The target, divalent-cation tolerance protein CutA, offers the binder a surface made of two helical stretches and the loop that follows them. The binder is a 63-residue minibinder that covers this surface with two helices of its own. No experiment stands behind what follows: the structures are modelled, and the effect of each mutation is computed too. Whether any of these designs really binds is unknown.

Target sequence: MSRYLIEVPHEEDTVACARVVRIFLTSGSHFLSNADWGCEDGEHYAWIIMEADSREEARTILPPAFRQQARIINLNKFTVEEIDDILRYHRQPVAAT

Starting design: SQEELERLERILEREMWAIIEEIQELIMSGDDSPEIQARIDELFEQLDITLEQLEEVIRAKNQ

A model of the two together, with the target as the first chain:
């Protein structure tokens, strides 16, 4: 399982935006119903974060009409320990040891 | 006037987003009770009325 951001553009027209929101909210999908929207801030996208086994599995939660325009981004989190380990290795040149 | 139509459009847009926000909150609450489902249905009916009114205002502005 990996974590994905699904970004779905929609038309900027206010009524068109609201109709896309309505489609998502009436879908019966927990993921679509929990989408975040940028419309009031002039960013005409829906965003969904979910776990899936692949990029294409994440894409398929969208209604078919929205799948091809969606951008799917694999997301990662880092712990302080992971970052500290990375920084330690960069301070120890291999040739010097 | 165009100014009055633009003011009404902004009012309807605010109402539209408030309705959408409430629908989303209720759906995401996980409460499947008949009372909550009836409220959601009522809000979708209100949303459809608001959208129709908004379309009428937009049409009037473009005359």
């Amino acid at each position: 399982m990996s974590r994905y951001l699904i970004e779905v553009p929609h038309e900027e027209d206010t009524v068109a935006c609201a109709r896309v929101v309505r489609i998502f909210l009436t879908s019966g999908s927990h993921f679509l119903s929990n989408a975040d929207w940028g419309c009031e801030d002039g960013e005409h996208y829906a965003w969904i974060i979910m776990e899936a086994d692949s990029r294409e599995e994440a894409r398929t939660i969208l209604p078919p009409a929205f799948r091809q325009q969606a951008r799917i981004i694999n997301l990662n989190k880092f712990t302080v320990e992971e970052i500290d380990d990375i920084l330690r290795y960069h301070r120890q040149p291999v040739a010097a040891t | 006037s165009q100014e009055e139509l633009e003011r009404l459009e902004r009012i309807l847009e605010r109402e539209m987003w408030a309705i959408i926000e409430e629908i989303q909150e209720l759906i995401m609450s996980g409460d499947d009770s008949p009372e909550i489902q009836a409220r959601i249905d009522e809000l979708f009916e209100q949303l459809d009325i608001t959208l129709e009114q908004l379309e009428e205002v937009i049409r009037a502005k473009n005359q």

On the target, Val15, Ala18, Val21 and Leu25 form a greasy strip along the first helical stretch, flanked by the positive charges of Arg19 and Arg22. Further on lie Ser33, Asn34 and the loop residues Ala35, Cys39 and Glu40. The binder's helix 1 lays Met16, Trp17, Ile20, Ile23, Gln24, Ile27 and Met28 across much of this surface, while Glu13 hydrogen-bonds to target Thr14. Its helix 2 adds Phe44 and Leu54 as packing residues, and Asp48 and Glu55 as partners for Arg22 and Arg19. The starting design is the first working design.

## Candidate 1: position 17

Problem: The mutation is phenylalanine in place of Trp17 on helix 1. The tryptophan packs against Cys17, Cys39 and Glu40 of the target. What does a smaller aromatic ring do here?

Solution: The mutation is predicted to leave the complex about as stable as before, so Trp17 stays. Phe17 still packs on the target's Cys39 and Glu40 but no longer on Cys17. Probably an aromatic ring of either size covers enough of this patch.

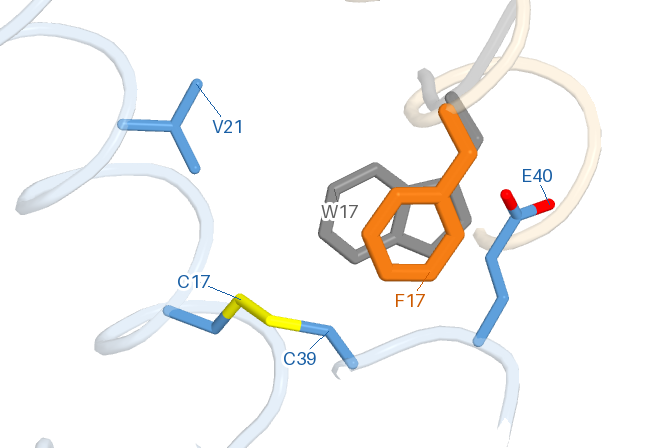
Phenylalanine in place of Trp17 near target Cys17, Val21, Cys39 and Glu40, with the old side chain gray, the new one orange and the target's residues blue. Each close-up shows one of several predicted models, with close polar atoms joined by dashes; the description keeps to bonds found in a majority of the models.

## Candidate 2: position 28

Problem: Near the end of helix 1, Met28 lies against target Ser33 and Asn34. The mutation is glutamine in place of Met28. How does a polar side chain of similar length fare beside these polar neighbors?

Solution: Little changes in the prediction, and the working design keeps Met28. Gln28 makes only slight contact with Ser33 and Asn34. The likely reading is that methionine's packing adds little at this spot.

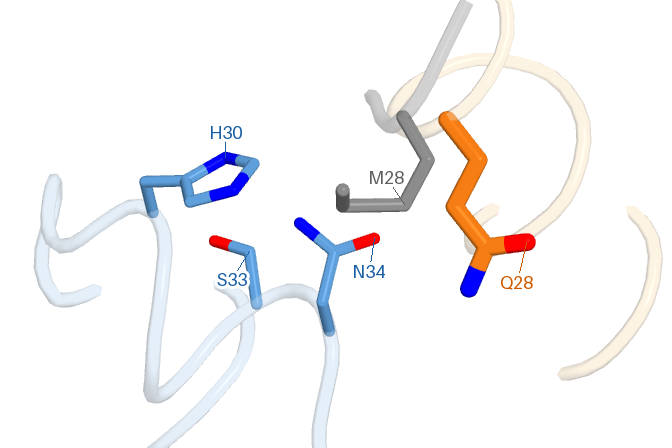
Glutamine in place of Met28 near target His30, Ser33 and Asn34.

## Candidate 3: position 55

Problem: Glu55, on helix 2, forms a salt bridge with target Arg19 and also packs on Val15. The mutation is aspartate in place of Glu55, which keeps the charge and shortens the side chain. Is the charge enough?

Solution: This one is expected to hurt, and Glu55 remains. Asp55 keeps the salt bridge with Arg19 but loses the packing on Val15, presumably because its side chain is shorter.

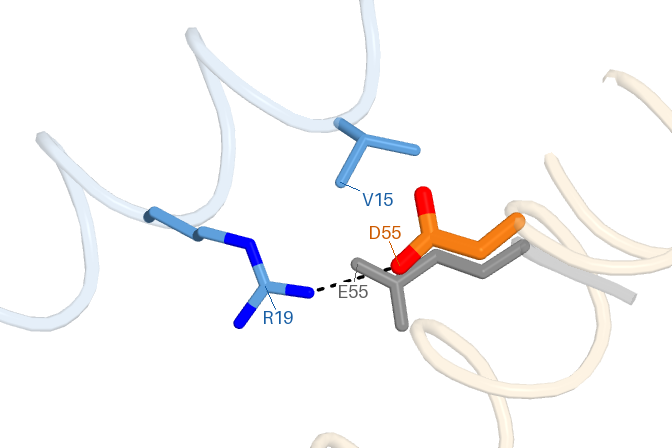
Aspartate in place of Glu55 near target Val15 and Arg19.

## Candidate 4: position 24

Problem: Gln24 sits mid-interface on helix 1. It packs on target Leu25, and its side chain hydrogen-bonds to the backbone of Ser33 and Ala35. The mutation is leucine in place of Gln24. What happens when a greasy side chain takes over?

Solution: The mutation is predicted to destabilize the complex severely, and Gln24 is kept. The model no longer places the binder with confidence, so there are no new contacts to read. Leucine cannot make side-chain hydrogen bonds, which likely matters here.

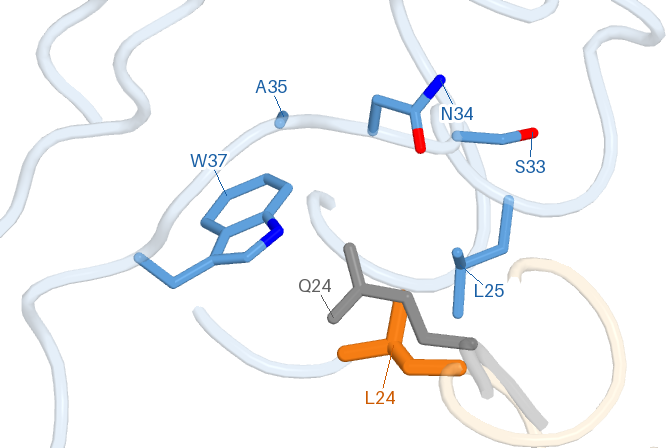
Leucine in place of Gln24 near target Leu25, Ser33, Asn34, Ala35 and Trp37.

## Candidate 5: positions 16 and 21

Problem: Two mutations come together on helix 1: valine in place of Met16, which packs on target Thr14 and Ala18, and arginine in place of Glu21, which has no steady contact with the target. What does the pair do?

Solution: Together they are predicted to stabilize the complex, and both are carried into the working design. Val16 only grazes Ala18, while Arg21 forms a salt bridge with target Glu40. That pairing of opposite charges is a plausible source of the gain, but the two mutations are not tested apart.

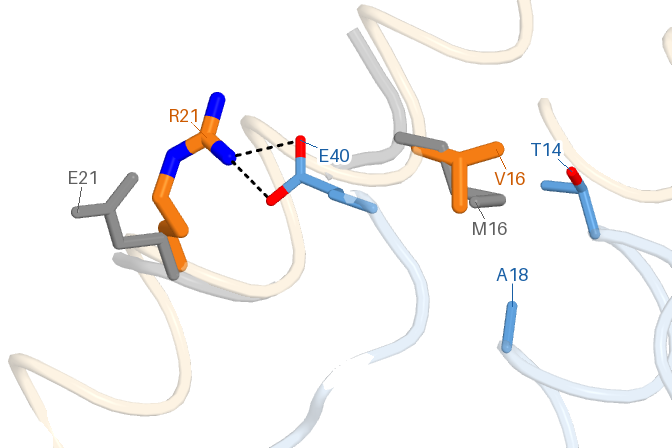
Valine in place of Met16 and arginine in place of Glu21, near target Thr14, Ala18 and Glu40.

## Candidate 6: positions 44 and 51

Problem: On helix 2, Phe44 packs on target Arg22 and Thr26, and Leu51 packs on Ala18. The mutations are tyrosine in place of Phe44 and aspartate in place of Leu51. Can this side of the interface take more polarity?

Solution: The pair is expected to hurt badly, and neither mutation is kept. The predicted interface loses its confidence, leaving no contacts to interpret. A charge at position 51, facing a greasy patch, is a likely contributor, though the share of each mutation is unknown.

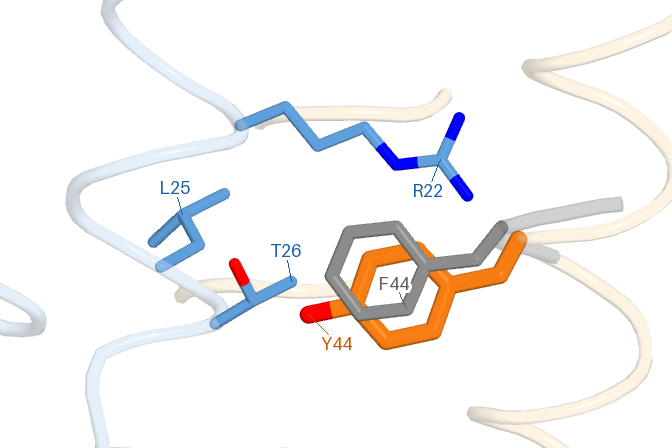
Tyrosine in place of Phe44 near target Arg22, Leu25 and Thr26.

## Candidate 7: position 51

Problem: The mutation is valine in place of Leu51, which packs on target Ala18. Both side chains are greasy, but valine is smaller. Does the trim matter?

Solution: It is predicted to stabilize the complex, and Val51 joins the working design. The new side chain packs on the target's Val15 instead of Ala18. A smaller greasy residue may simply fit this spot well, though one exchanged contact is thin evidence.

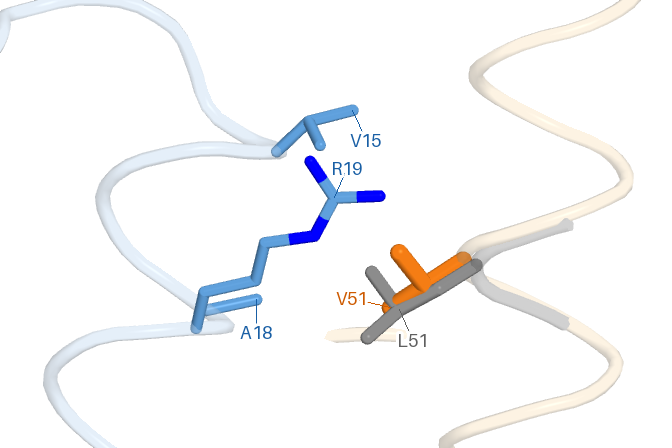
Valine in place of Leu51 near target Val15, Ala18 and Arg19.

## Candidate 8: position 20

Problem: Ile20, in the middle of helix 1, packs on target Ala18 and Val21. The mutation is methionine in place of Ile20, trading a branched side chain for a longer, more flexible one. What does that do?

Solution: The change is expected to help, and Met20 enters the working design. It packs on the same two residues, Ala18 and Val21, while the neighboring Trp17 lets go of the target's Cys17 and Cys39. The contacts do not explain the gain; methionine's flexibility may let it settle better.

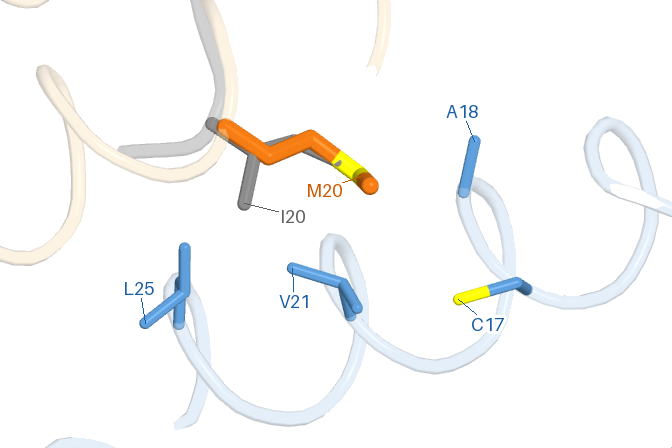
Methionine in place of Ile20 near target Cys17, Ala18, Val21 and Leu25.

## Candidate 9: positions 21 and 44

Problem: Arg21 holds its salt bridge with target Glu40, and Phe44 packs on Arg22 and Thr26. The mutations are tyrosine in place of Arg21 and threonine in place of Phe44. Can other contacts stand in for these?

Solution: The pair is predicted to destabilize the complex strongly, and the working design is unchanged. Tyr21 hydrogen-bonds to Glu40 and packs on it, but without a positive charge. Thr44 still reaches Arg22 and loses Thr26, as its smaller size would suggest. The damage cannot be assigned to one mutation.

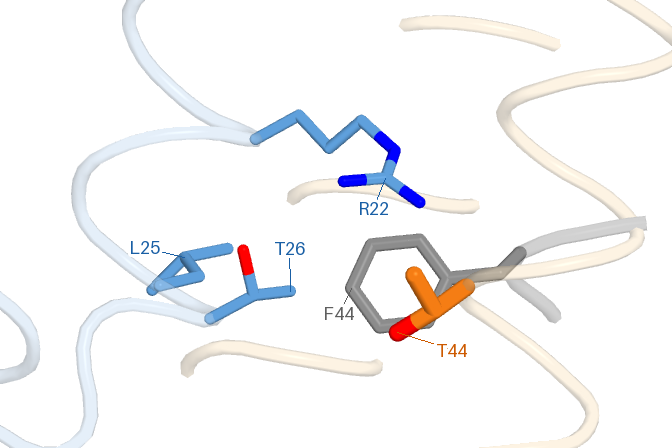
Threonine in place of Phe44 near target Arg22, Leu25 and Thr26.

## Candidate 10: position 24

Problem: Gln24 still packs on target Leu25 and hydrogen-bonds to the backbone of Ser33 and Ala35. The mutation is valine in place of Gln24. Is a compact greasy residue an adequate substitute?

Solution: It is expected to hurt a great deal, and Gln24 stays. Val24 keeps the packing on Leu25, but both backbone hydrogen bonds are gone. Losing them without replacement is the likeliest cause.

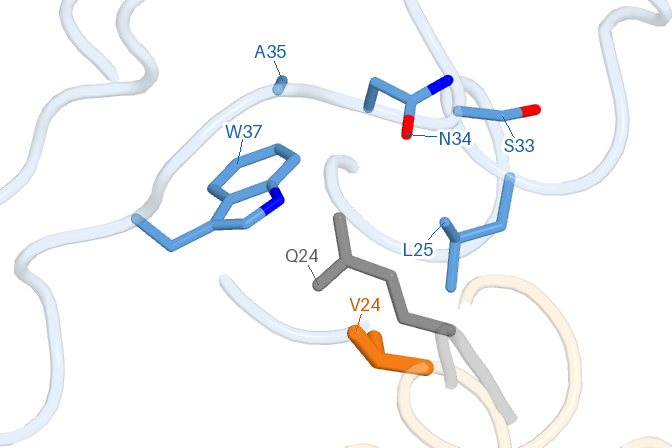
Valine in place of Gln24 near target Leu25, Ser33, Asn34, Ala35 and Trp37.

## Candidate 11: positions 8 and 51

Problem: One mutation is methionine in place of Leu8, which has no steady contact with the target. The other is leucine in place of Val51, which packs on target Val15. What does this pair do to the working design?

Solution: The prediction barely moves, and neither mutation is kept. Met8 also stays clear of the target, while Leu51 packs on both Val15 and Ala18. In this context leucine and valine may serve about equally well at position 51, unless Met8 masks a difference.

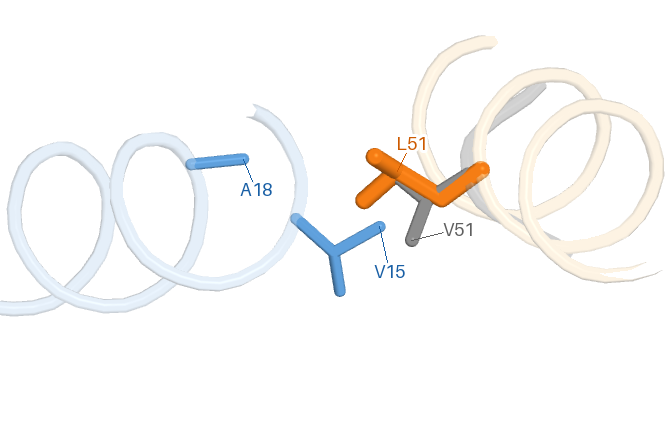
Leucine in place of Val51 near target Val15 and Ala18.

## Candidate 12: positions 20 and 21

Problem: Met20 packs on target Ala18 and Val21, and Arg21 pairs with Glu40. The mutations are glutamine in place of Met20 and leucine in place of Arg21. What follows when the greasy residue turns polar and the charged one turns greasy?

Solution: Together they are predicted to destabilize the complex, so Met20 and Arg21 remain. Gln20 touches the same two residues, but Leu21 has no steady contact. The lost salt bridge is a reasonable suspect, though polar Gln20 beside greasy neighbors may also cost something.

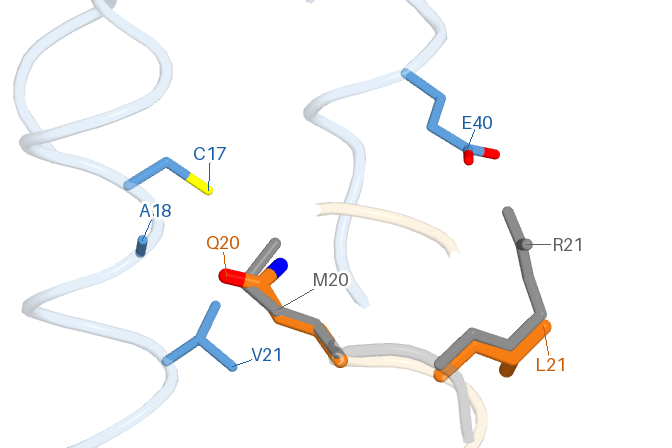
Glutamine in place of Met20 and leucine in place of Arg21, near target Cys17, Ala18, Val21 and Glu40.

## Candidate 13: position 41

Problem: Asp41, on helix 2, has no steady contact with the target. The mutation is arginine in place of Asp41, a full reversal of charge. Does it register at the interface?

Solution: The complex is predicted to be about as stable either way, and Asp41 stays. Arg41 finds no steady partner on the target either, which probably explains the indifference.

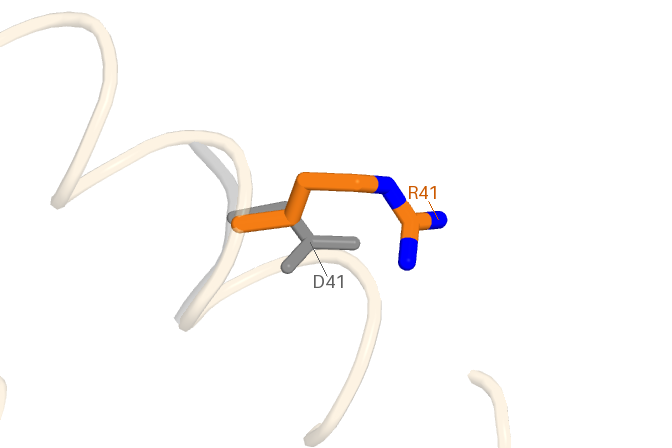
Arginine in place of Asp41, with no target residue close enough to be drawn.

## Candidate 14: position 24

Problem: The mutation is arginine in place of Gln24, the residue that packs on target Leu25 and hydrogen-bonds to the backbone of Ser33 and Ala35. Arginine can also hydrogen-bond, and it brings length and charge. How does it compare?

Solution: The mutation is expected to hurt severely, and Gln24 is retained. Yet Arg24 packs on Leu25, hydrogen-bonds to the backbone of Asn34 and Ala35, and gains a salt bridge with target Asp36. These contacts do not explain the drop; the bulk and charge of arginine may carry a cost they do not show.

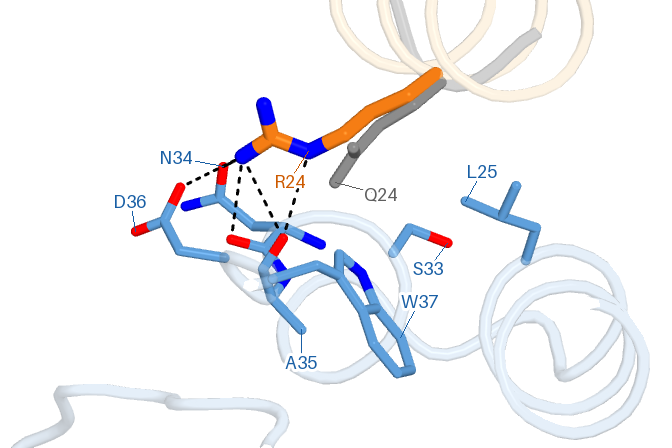
Arginine in place of Gln24 near target Leu25, Ser33, Asn34, Ala35, Asp36 and Trp37.

## Candidate 15: positions 28 and 44

Problem: Met28 packs on target Ser33 and Asn34, and Phe44 on Arg22 and Thr26. The mutations are serine in place of Met28 and glutamate in place of Phe44. Could hydrogen bonds and a negative charge near Arg22 do the same work?

Solution: The pair is predicted to destabilize the complex strongly, and both original residues stay. Ser28 does hydrogen-bond to Asn34 and to the backbone of Ser33, but Glu44 has only faint contact with Arg22 and Thr26. Losing the aromatic packing is a likely factor, though the mutations are not separated.

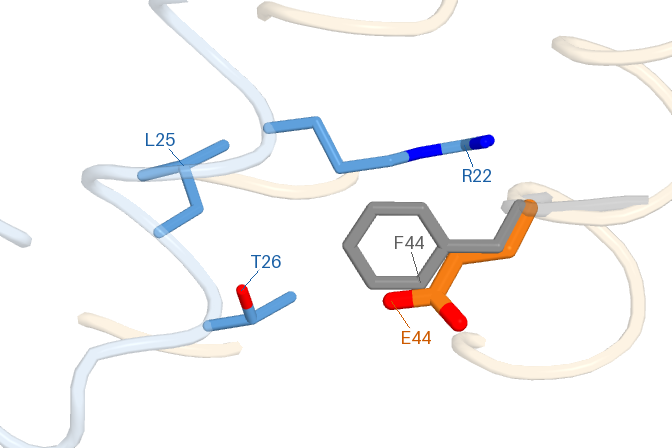
Glutamate in place of Phe44 near target Arg22, Leu25 and Thr26.

## Candidate 16: position 13

Problem: Glu13, on helix 1, both hydrogen-bonds to target Thr14 and packs on it. The mutation is tyrosine in place of Glu13. Can a large aromatic side chain take over?

Solution: It is expected to hurt badly, and Glu13 stays. Tyr13 packs on Thr14 but lacks the hydrogen bond, and the neighboring Val16 loses its own packing on Thr14. The bulkier ring probably disturbs this corner.

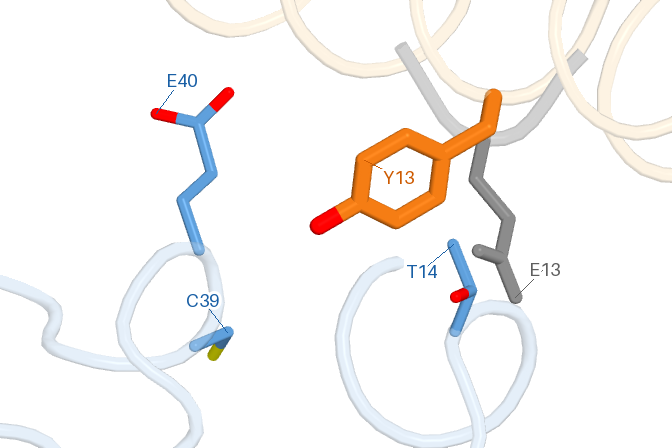
Tyrosine in place of Glu13 near target Thr14, Cys39 and Glu40.

## The final design

The best design overall is the one reached with candidate 8. It carries Val16, Met20, Arg21 and Val51, and is predicted to form a far more stable complex than the starting design.

Final design: SQEELERLERILEREVWAIMREIQELIMSGDDSPEIQARIDELFEQLDITVEQLEEVIRAKNQ

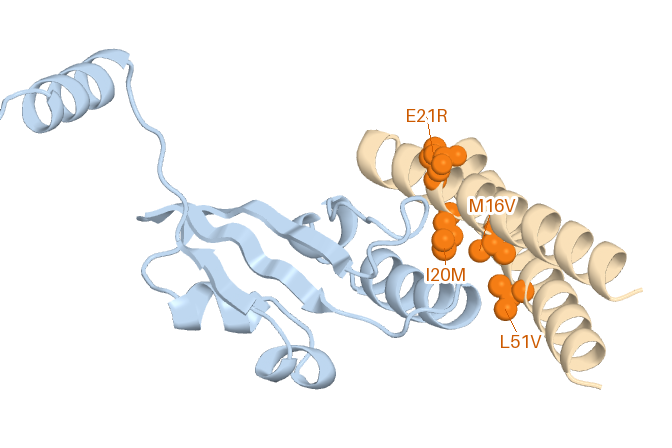
The whole final complex, with the target pale blue, the binder pale orange, and the side chains that differ from the start shown as orange spheres.

## What this target wants from a binder

The predictions most clearly favor glutamine at binder position 24, packed on target Leu25 and hydrogen-bonded to the backbone of the Ser33 to Ala35 stretch. Leucine, valine and arginine all do much worse there, so neither greasiness nor hydrogen bonding alone is enough. Position 13 favors glutamate next to Thr14 over a bulky ring.

Along the greasy strip, position 20 favors methionine over isoleucine, and position 51 favors a greasy side chain, either valine or leucine. At position 44, keep phenylalanine: every replacement comes with a large predicted loss, though always alongside a second mutation. Charges should match the target's: glutamate at 55, long enough to reach both Arg19 and Val15, and, with less certainty, arginine at 21 facing Glu40.

Positions 17 and 28 look more forgiving, since phenylalanine and glutamine respectively are tolerated there, and position 41 seems free to vary. What to avoid is a change that saves one contact while giving up the rest of a residue's role, and, more tentatively, a charge set against the greasy strip.